# A nanobody against the ribosomal silencing factor RsfS

The target was the ribosomal silencing factor RsfS from the PVC group of bacteria.

Target sequence: MDVMMTAEEQARRIAQALEDCKGTDVKVYDVRGKSALADFYVVATGAAAPHLKALIAASQRAMKEAGVASYRTSGDPESGWIVVDYIDVIVHVFSPEARAYYALEKLWV

Starting nanobody, numbered sequentially along the chain: QVQLQESGGGLVQAGGSLRLSCAASGSSFSSLPIGWYRQAPGKQREFVAISLGGFILLAGSVKGRFTISRDNAKNTVYLQMNSLEPEDTAVYYCNVPQYGTNYWGQGTQVTVSA

Predicted complex (target, then binder):
């Protein structure tokens, strides 16, 4: 895998890994010009805390294989929201309740 | 179980600053997502800012003017509001979701005069 993957290629790779790990409602948002934090956000829903952990691990394995290490992980599976920062791409996994409650995706359209 | 108490609201002139505090009681504060929402009369409650550990999101309407921070030693989240505008007038609520139940404070009124 070429170490020069674009941010969009990284986001699509993560989205696929989340779908393969049975994440639901997987969305990719282009936030260039809308966010100073990253170029893309990838969002998915997991059914419960163990599933959120599995989704994050799946994204980490996919990005490690691509030569991209996670920079920072924040949040807690029991809280229903975990964030992994891959610098150019930020991954958000939510429980269904947290995703509906925070409704943060409205900020990125 | 978490209990939340907002403070720091008040009346301020446009262009001024206020710092809101959300004191949380209960366990596991440092790993909780804690956010600020606001509701103006006749409008829906809207997202302002959220802190998830070191990760921070701000609504576009407050980006560059508001910041959110945590003091884990005091179990407190702060919303620093600068360059306030009359349209920032609202009741500000802090919030922590928990599985099956969301926790809200009672709100603190912020009024920005022209």
């Amino acid at each position: 895998m070429d170490v020069m993957m674009t941010a969009e290629e990284q986001a699509r790779r993560i989205a696929q890994a989340l779908e393969d790990c049975k994440g639901t409602d997987v969305k990719v948002y282009d936030v260039r010009g809308k966010s100073a934090l990253a170029d893309f956000y990838v969002v998915a829903t997991g059914a419960a805390a163990p599933h959120l952990k599995a989704l994050i691990a799946a994204s980490q394995r996919a990005m490690k294989e691509a030569g991209v290490a996670s920079y920072r992980t924040s949040g807690d599976p029991e809280s229903g929201w975990i964030v992994v920062d891959y610098i150019d791409v930020i991954v958000h996994v939510f429980s269904p309740e947290a995703r509906a409650y925070y409704a943060l995706e409205k900020l990125w359209v | 179980q978490v209990q939340l108490q907002e403070s720091g609201g008040g009346l301020v002139q446009a262009g001024g600053s206020l710092r809101l505090s959300c004191a949380a009681s209960g366990s596991s504060f440092s790993s909780l997502p804690i956010g600020w929402y606001r509701q103006a009369p006749g409008k829906q409650r809207e997202f302002v800012a959220i802190s998830l550990g070191g990760f921070i999101l701000l609504a576009g309407s407050v980006k560059g003017r508001f910041t959110i921070s945590r003091d884990n030693a005091k179990n407190t989240v702060y919303l620093q509001m600068n360059s306030l505008e009359p349209e920032d007038t609202a009741v500000y609520y802090c919030n922590v979701p928990q599985y099956g139940t969301n926790y809200w404070g009672q709100g603190t009124q912020v009024t920005v005069s022209a």

All structures and binding outcomes here were predicted by computation, and none came from an assay.

## Trial 1: I50V, L52W and G54S

The I50V/L52W/G54S mutant was predicted to bind less avidly than its parent, the starting design. In the parent's CDR2, I50 lay against target W81 and Y102, L52 covered target S74, G75, W81 and V83, and G54 grazed S74. The mutant could not be placed reliably. Tryptophan may have been too bulky for position 52, but the three mutations were not separated.

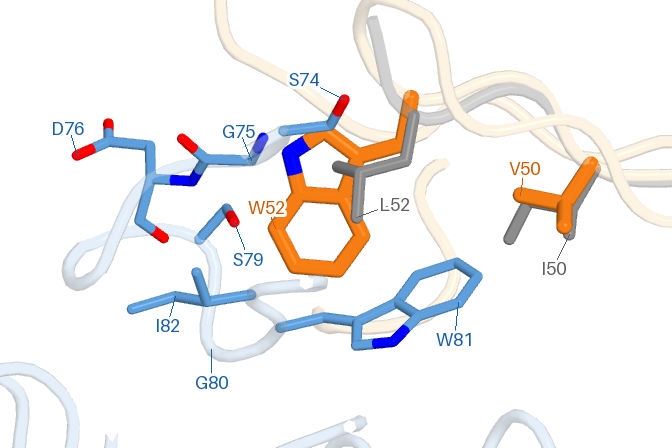
L52W and I50V, overlaid on the parent's pose near target S74, G75 and W81, with old side chains gray, new ones orange and target residues blue. Dashes in these pictures mark polar contacts in a single prediction; only those that persist from model to model count as bonds in the text.

## Trial 2: Q98H

Q98H, in CDR3, tightened the predicted hold on the target and was carried forward. The glutamine had no steady partner, and the histidine only brushed target S79. Elsewhere in the binder, I56 reached target L37, F47 left target L104, and N102 replaced N95 as hydrogen-bond partner to target Y101. These small shifts did not clearly explain the gain.

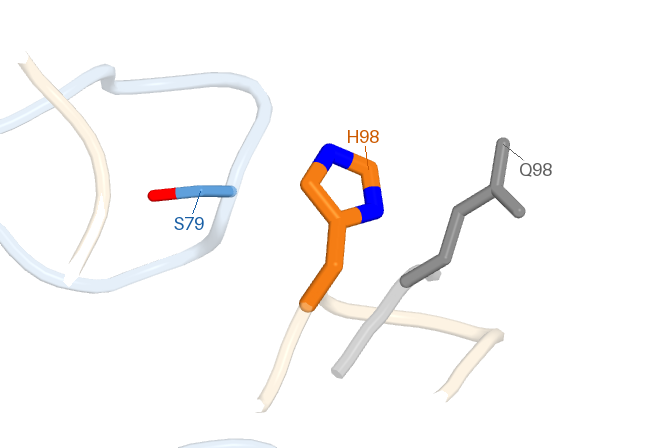
Q98H beside target S79.

## Trial 3: F55W and I56K

The F55W/I56K variant was predicted to bind worse than the parent. In CDR2, F55 had nestled among target L37, Y41, W81 and H92, with I56 also against L37. No dependable complex emerged for the variant. Either a larger ring or a charge beside this mostly hydrophobic patch could have been responsible.

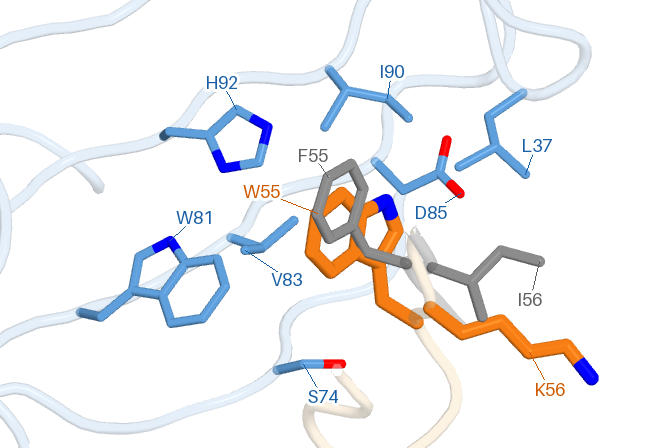
F55W and I56K near target L37, W81, V83 and H92.

## Trial 4: I50V and P97Y

Engineered into the parent, I50V and P97Y greatly tightened modelled binding, and both were retained. In CDR3, P97 had rested on target Y101 and Y102, with a backbone hydrogen bond to the latter. The tyrosine gave up that bond but extended the packing to target E97 and A98. Binder position 50 switched from target Y102 to W81, N95 regained its bond to target Y101, and I56 left L37. Broader coverage of the target helix by an aromatic ring was a plausible cause, although neither mutation was tested alone.

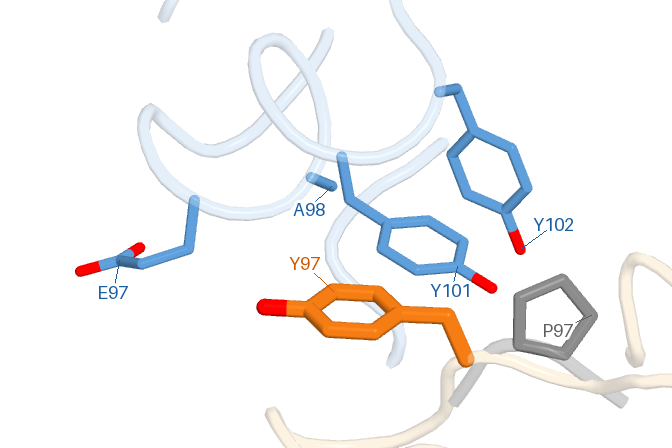
P97Y with target E97, A98, Y101 and Y102.

## Trial 5: F55Y

For the F55Y variant, the expected strength of binding shrank sharply. The parent's phenylalanine sat among target L37, Y41, W81 and H92, whereas the tyrosine variant had no trustworthy pose. The only addition was a hydroxyl, which suggested that the site lacked room for it or could not repay the cost of stripping away its water.

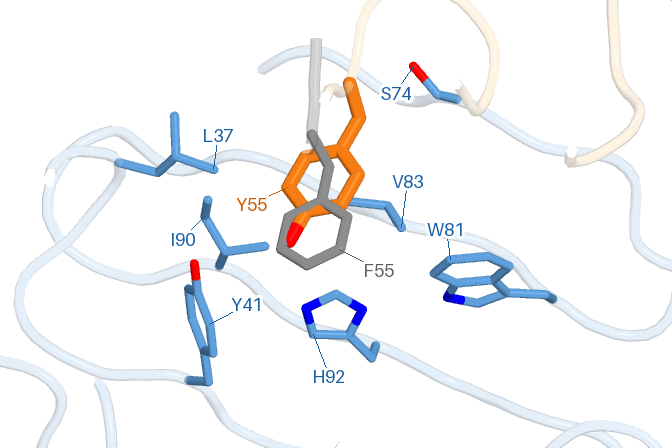
F55Y amid target L37, Y41, W81 and H92.

## Trial 6: L52G

The L52G mutant was predicted to bind far less avidly than the parent. Glycine removed the CDR2 side chain that had spanned target S74, G75, W81 and V83, and the binding geometry became uncertain. Lost hydrophobic burial, perhaps with a more flexible loop, was the likely reason.

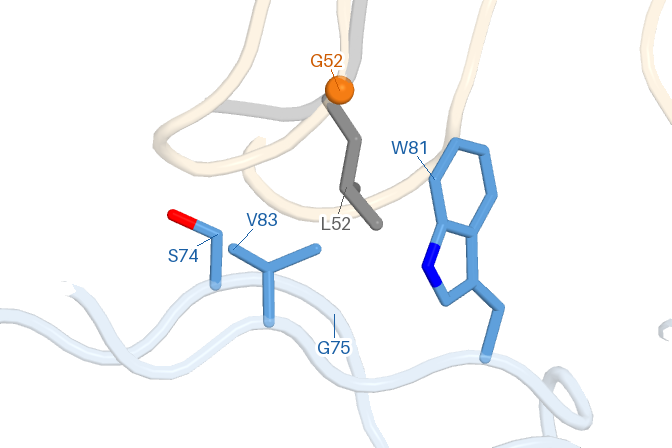
L52G, overlaid on the parent's pose at target S74, G75, W81 and V83.

## Trial 7: Y99W and N102G

Y99W and N102G, both in CDR3, left the computed hold looser. Y99 had packed against target E78 and S79, but tryptophan merely skimmed E78. Glycine gave up the hydrogen bond and most of the packing that N102 had made with target Y101. Binder K63 also lost its bond to the backbone of target K34, while F55 traded target Y41 for I90 and F47 regained L104. Weaker contact at either mutated position could have explained the decline.

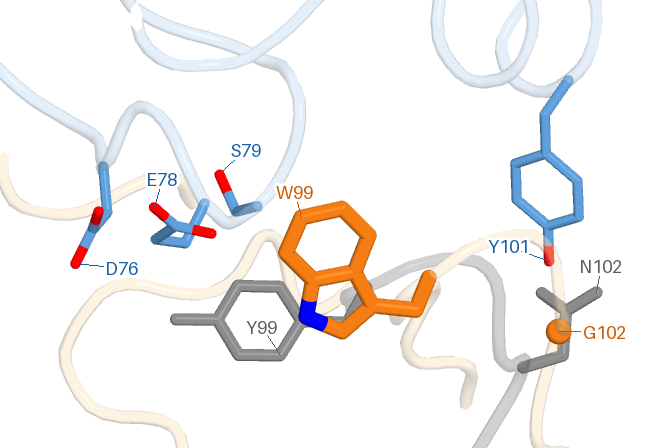
Y99W and N102G near target E78, S79 and Y101.

## Trial 8: S31D and F55Y

The S31D/F55Y variant was expected to bind much worse than the parent. S31, in CDR1, had touched target G75, and F55 had occupied the site beside target L37 and W81. The model found no convincing arrangement for the variant. Because F55Y alone had produced a large predicted loss, little could be inferred about the aspartate.

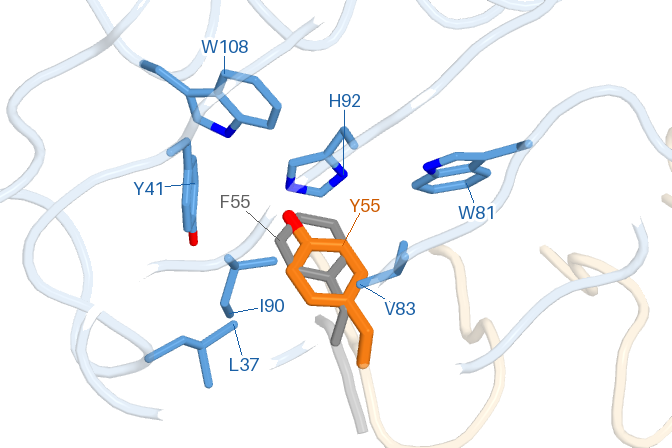
F55Y near target L37, Y41, W81 and H92.

## Trial 9: Y99F

Introduced into the parent, Y99F roughly preserved predicted binding and was not adopted. The ring still lay on target E78 but no longer reached S79. The hydroxyl and that extra contact apparently contributed little.

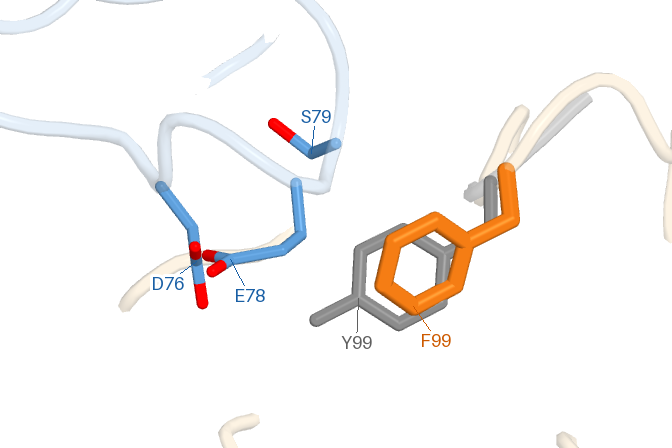
Y99F beside target D76, E78 and S79.

## Trial 10: N102E

For the N102E variant, the computed strength of binding grew, and it became the parent. Glutamate kept the packing against target Y101 but lacked the asparagine's hydrogen bond, while binder V50 gained contact with target L104. No salt bridge appeared, so the contacts explained the improvement only partly.

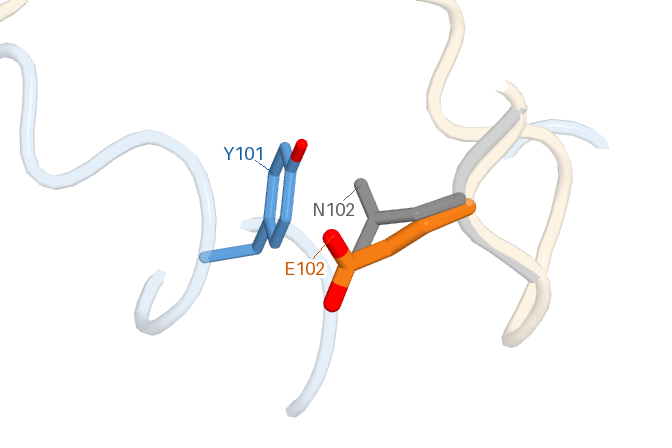
N102E against target Y101.

## Trial 11: V50I, Y99K and G100N

The V50I/Y99K/G100N mutant was expected to bind more avidly than the parent, and all three mutations were kept. The restored I50 held target W81 and exchanged L104 for Y102. K99 lost the tyrosine's contact with target S79 but still packed against E78, now with a hydrogen bond between the two backbones. N100 met target E97, where glycine had lacked a stable partner. Binder H98 also settled against E78 and hydrogen-bonded to S79.

Lysine may have suited this acidic neighborhood, though it formed no salt bridge and the credit could not be divided. The return to isoleucine did suggest that valine had not been essential to the gain in trial 4.

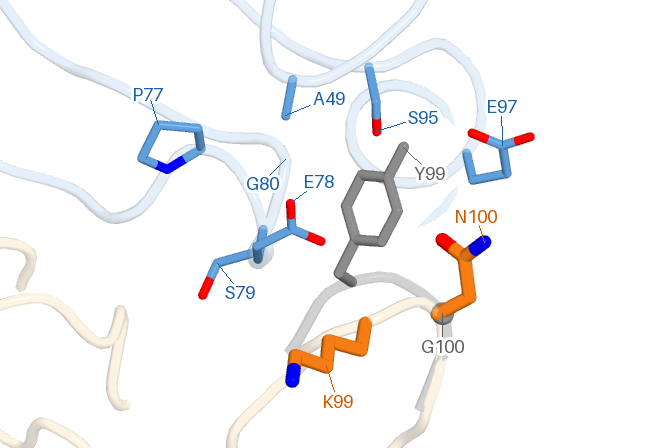
Y99K and G100N near target E78, S79 and E97.

## Trial 12: E102F

E102F left the predicted hold much looser. Glutamate had touched target Y101, and phenylalanine reached both Y101 and its neighbor, target Y102. However, binder Y97 lost target Y101 and picked up S79. The new ring may have displaced a more valuable one, so that extra local contact came at a net cost.

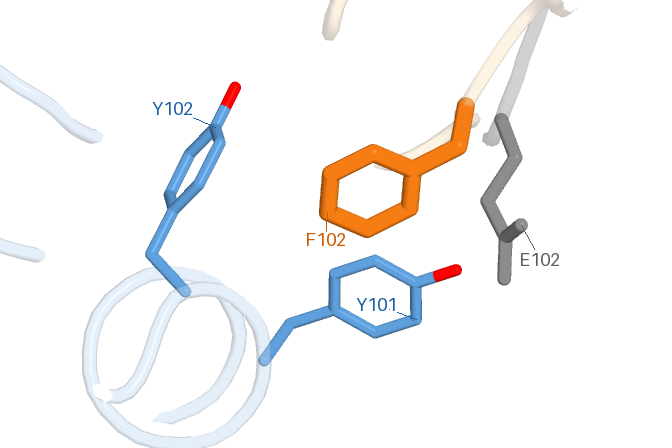
E102F with target Y101 and Y102.

## Trial 13: G53V and F55Y

The G53V/F55Y variant was predicted to bind far worse than the parent. Where G53 of CDR2 had only grazed target S74, V53 formed a backbone hydrogen bond to it. Y55 kept target H92 but exchanged L37, Y41 and W81 for V83 and I90. Binder L52 lost target G75 and V83, and S31 also lost G75. The result matched the earlier behavior of F55Y, and the new bond evidently did not compensate.

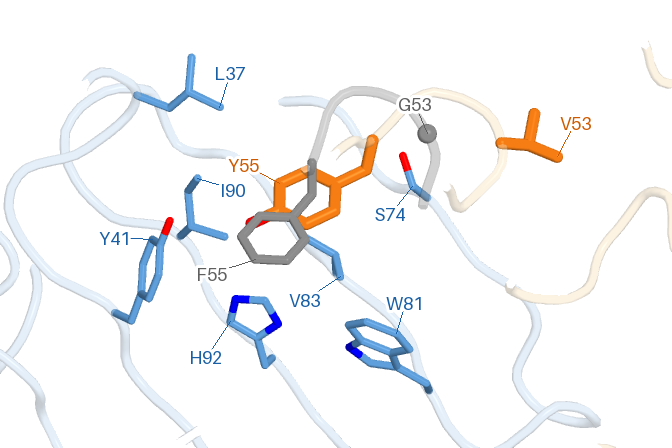
F55Y and G53V near target L37, S74, W81, V83 and H92.

## Trial 14: I56T and L57Q

Engineered into CDR2, I56T and L57Q tightened modelled binding and were carried forward. Position 56 made only glancing contact with target L37 before and after. L57 had lain on target L104 and L107; glutamine kept L107 and hydrogen-bonded to target W108. Binder I50 picked up L104, and E102 gained a hydrogen bond to target Y101. Glutamine can pack with its methylenes while its amide accepts a bond from tryptophan, making it the likelier contributor, although it was not tested alone.

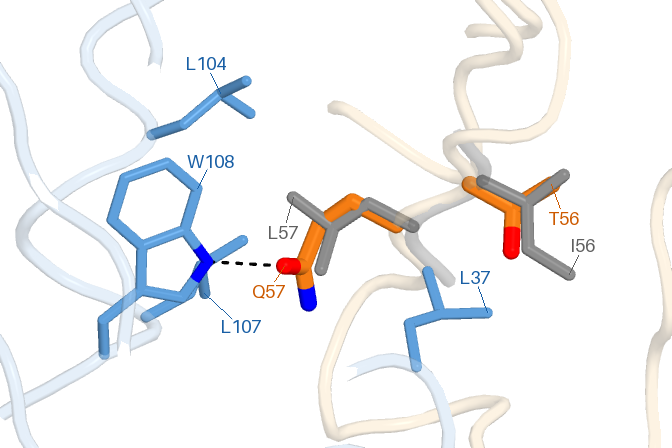
L57Q and I56T near target L37, L104, L107 and W108.

## Trial 15: L52I

For the L52I variant, the predicted strength of binding persisted at about the same level, and the parent was kept. Isoleucine covered target S74, G75, W81 and V83 just as leucine had. Hydrophobic volume seemed to matter more here than the position of the branch.

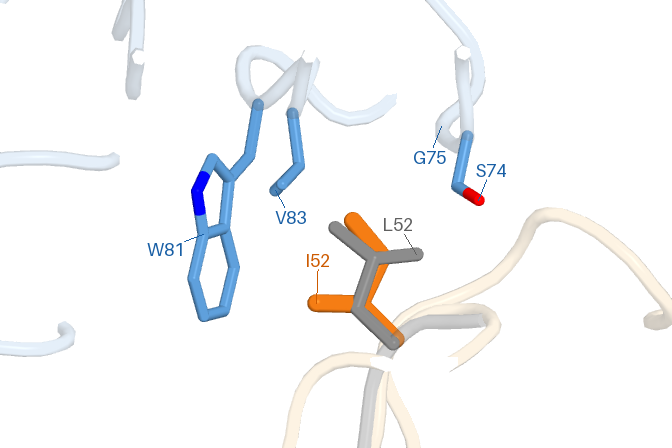
L52I against target S74, G75, W81 and V83.

## Trial 16: L52A and G53Q

The L52A/G53Q mutant was predicted to bind less avidly than the parent. Of the leucine's partners, alanine kept only target W81. Q53 packed on target S74, which glycine had just brushed, and F55 gained target V83. However, binder S31 lost G75, and H98 lost both E78 and S79. Underfilling at position 52 would agree with L52G, though the glutamine may have contributed.

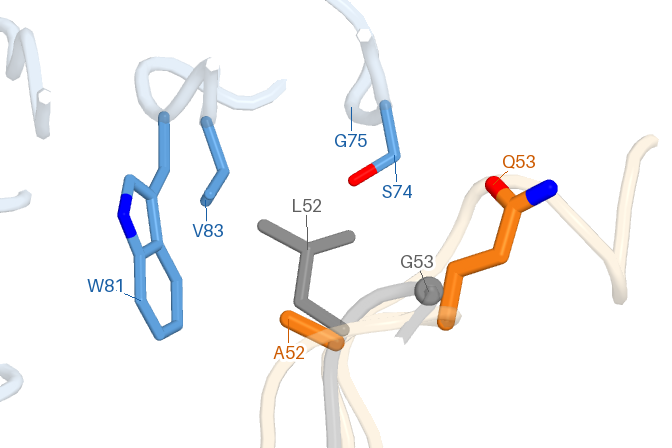
L52A and G53Q near target S74, G75, W81 and V83.

## The final design

The best design was the one from trial 14, predicted to bind far better than the start. It carried I56T, L57Q, P97Y, Q98H, Y99K, G100N and N102E.

Final sequence: QVQLQESGGGLVQAGGSLRLSCAASGSSFSSLPIGWYRQAPGKQREFVAISLGGFTQLAGSVKGRFTISRDNAKNTVYLQMNSLEPEDTAVYYCNVYHKNTEYWGQGTQVTVSA

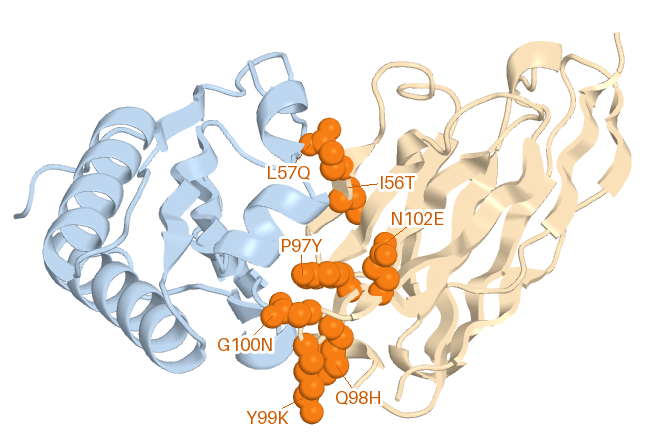
The final complex, with the target pale blue, the binder pale orange and side chains that differ from the start shown as orange spheres.

## What the predictions favored

The predictions favored a hydrophobic core around target W81, covered by binder P33, I50, L52 and F55, with framework F47 on the target's L104 and L107. Position 55 did best with phenylalanine, and position 52 with leucine or isoleucine. At the edge of this core, a glutamine at 57 could hydrogen-bond to target W108.

In CDR3, the favored arrangement placed a tyrosine at 97 against target Y101 and Y102, with polar residues around it. Binder H98 and K99 engaged the target's E78–S79 loop, N100 met target E97, and N95 and E102 bonded to target Y101. Several of these residues arrived in combinations, so their individual worth remained uncertain.

The clearest things to avoid were tyrosine at binder position 55, glycine at 52 and phenylalanine at 102. Tryptophan at 52, 55 or 99, alanine at 52 and glycine at 102 also appeared in variants with weaker predicted binding, though only alongside other mutations.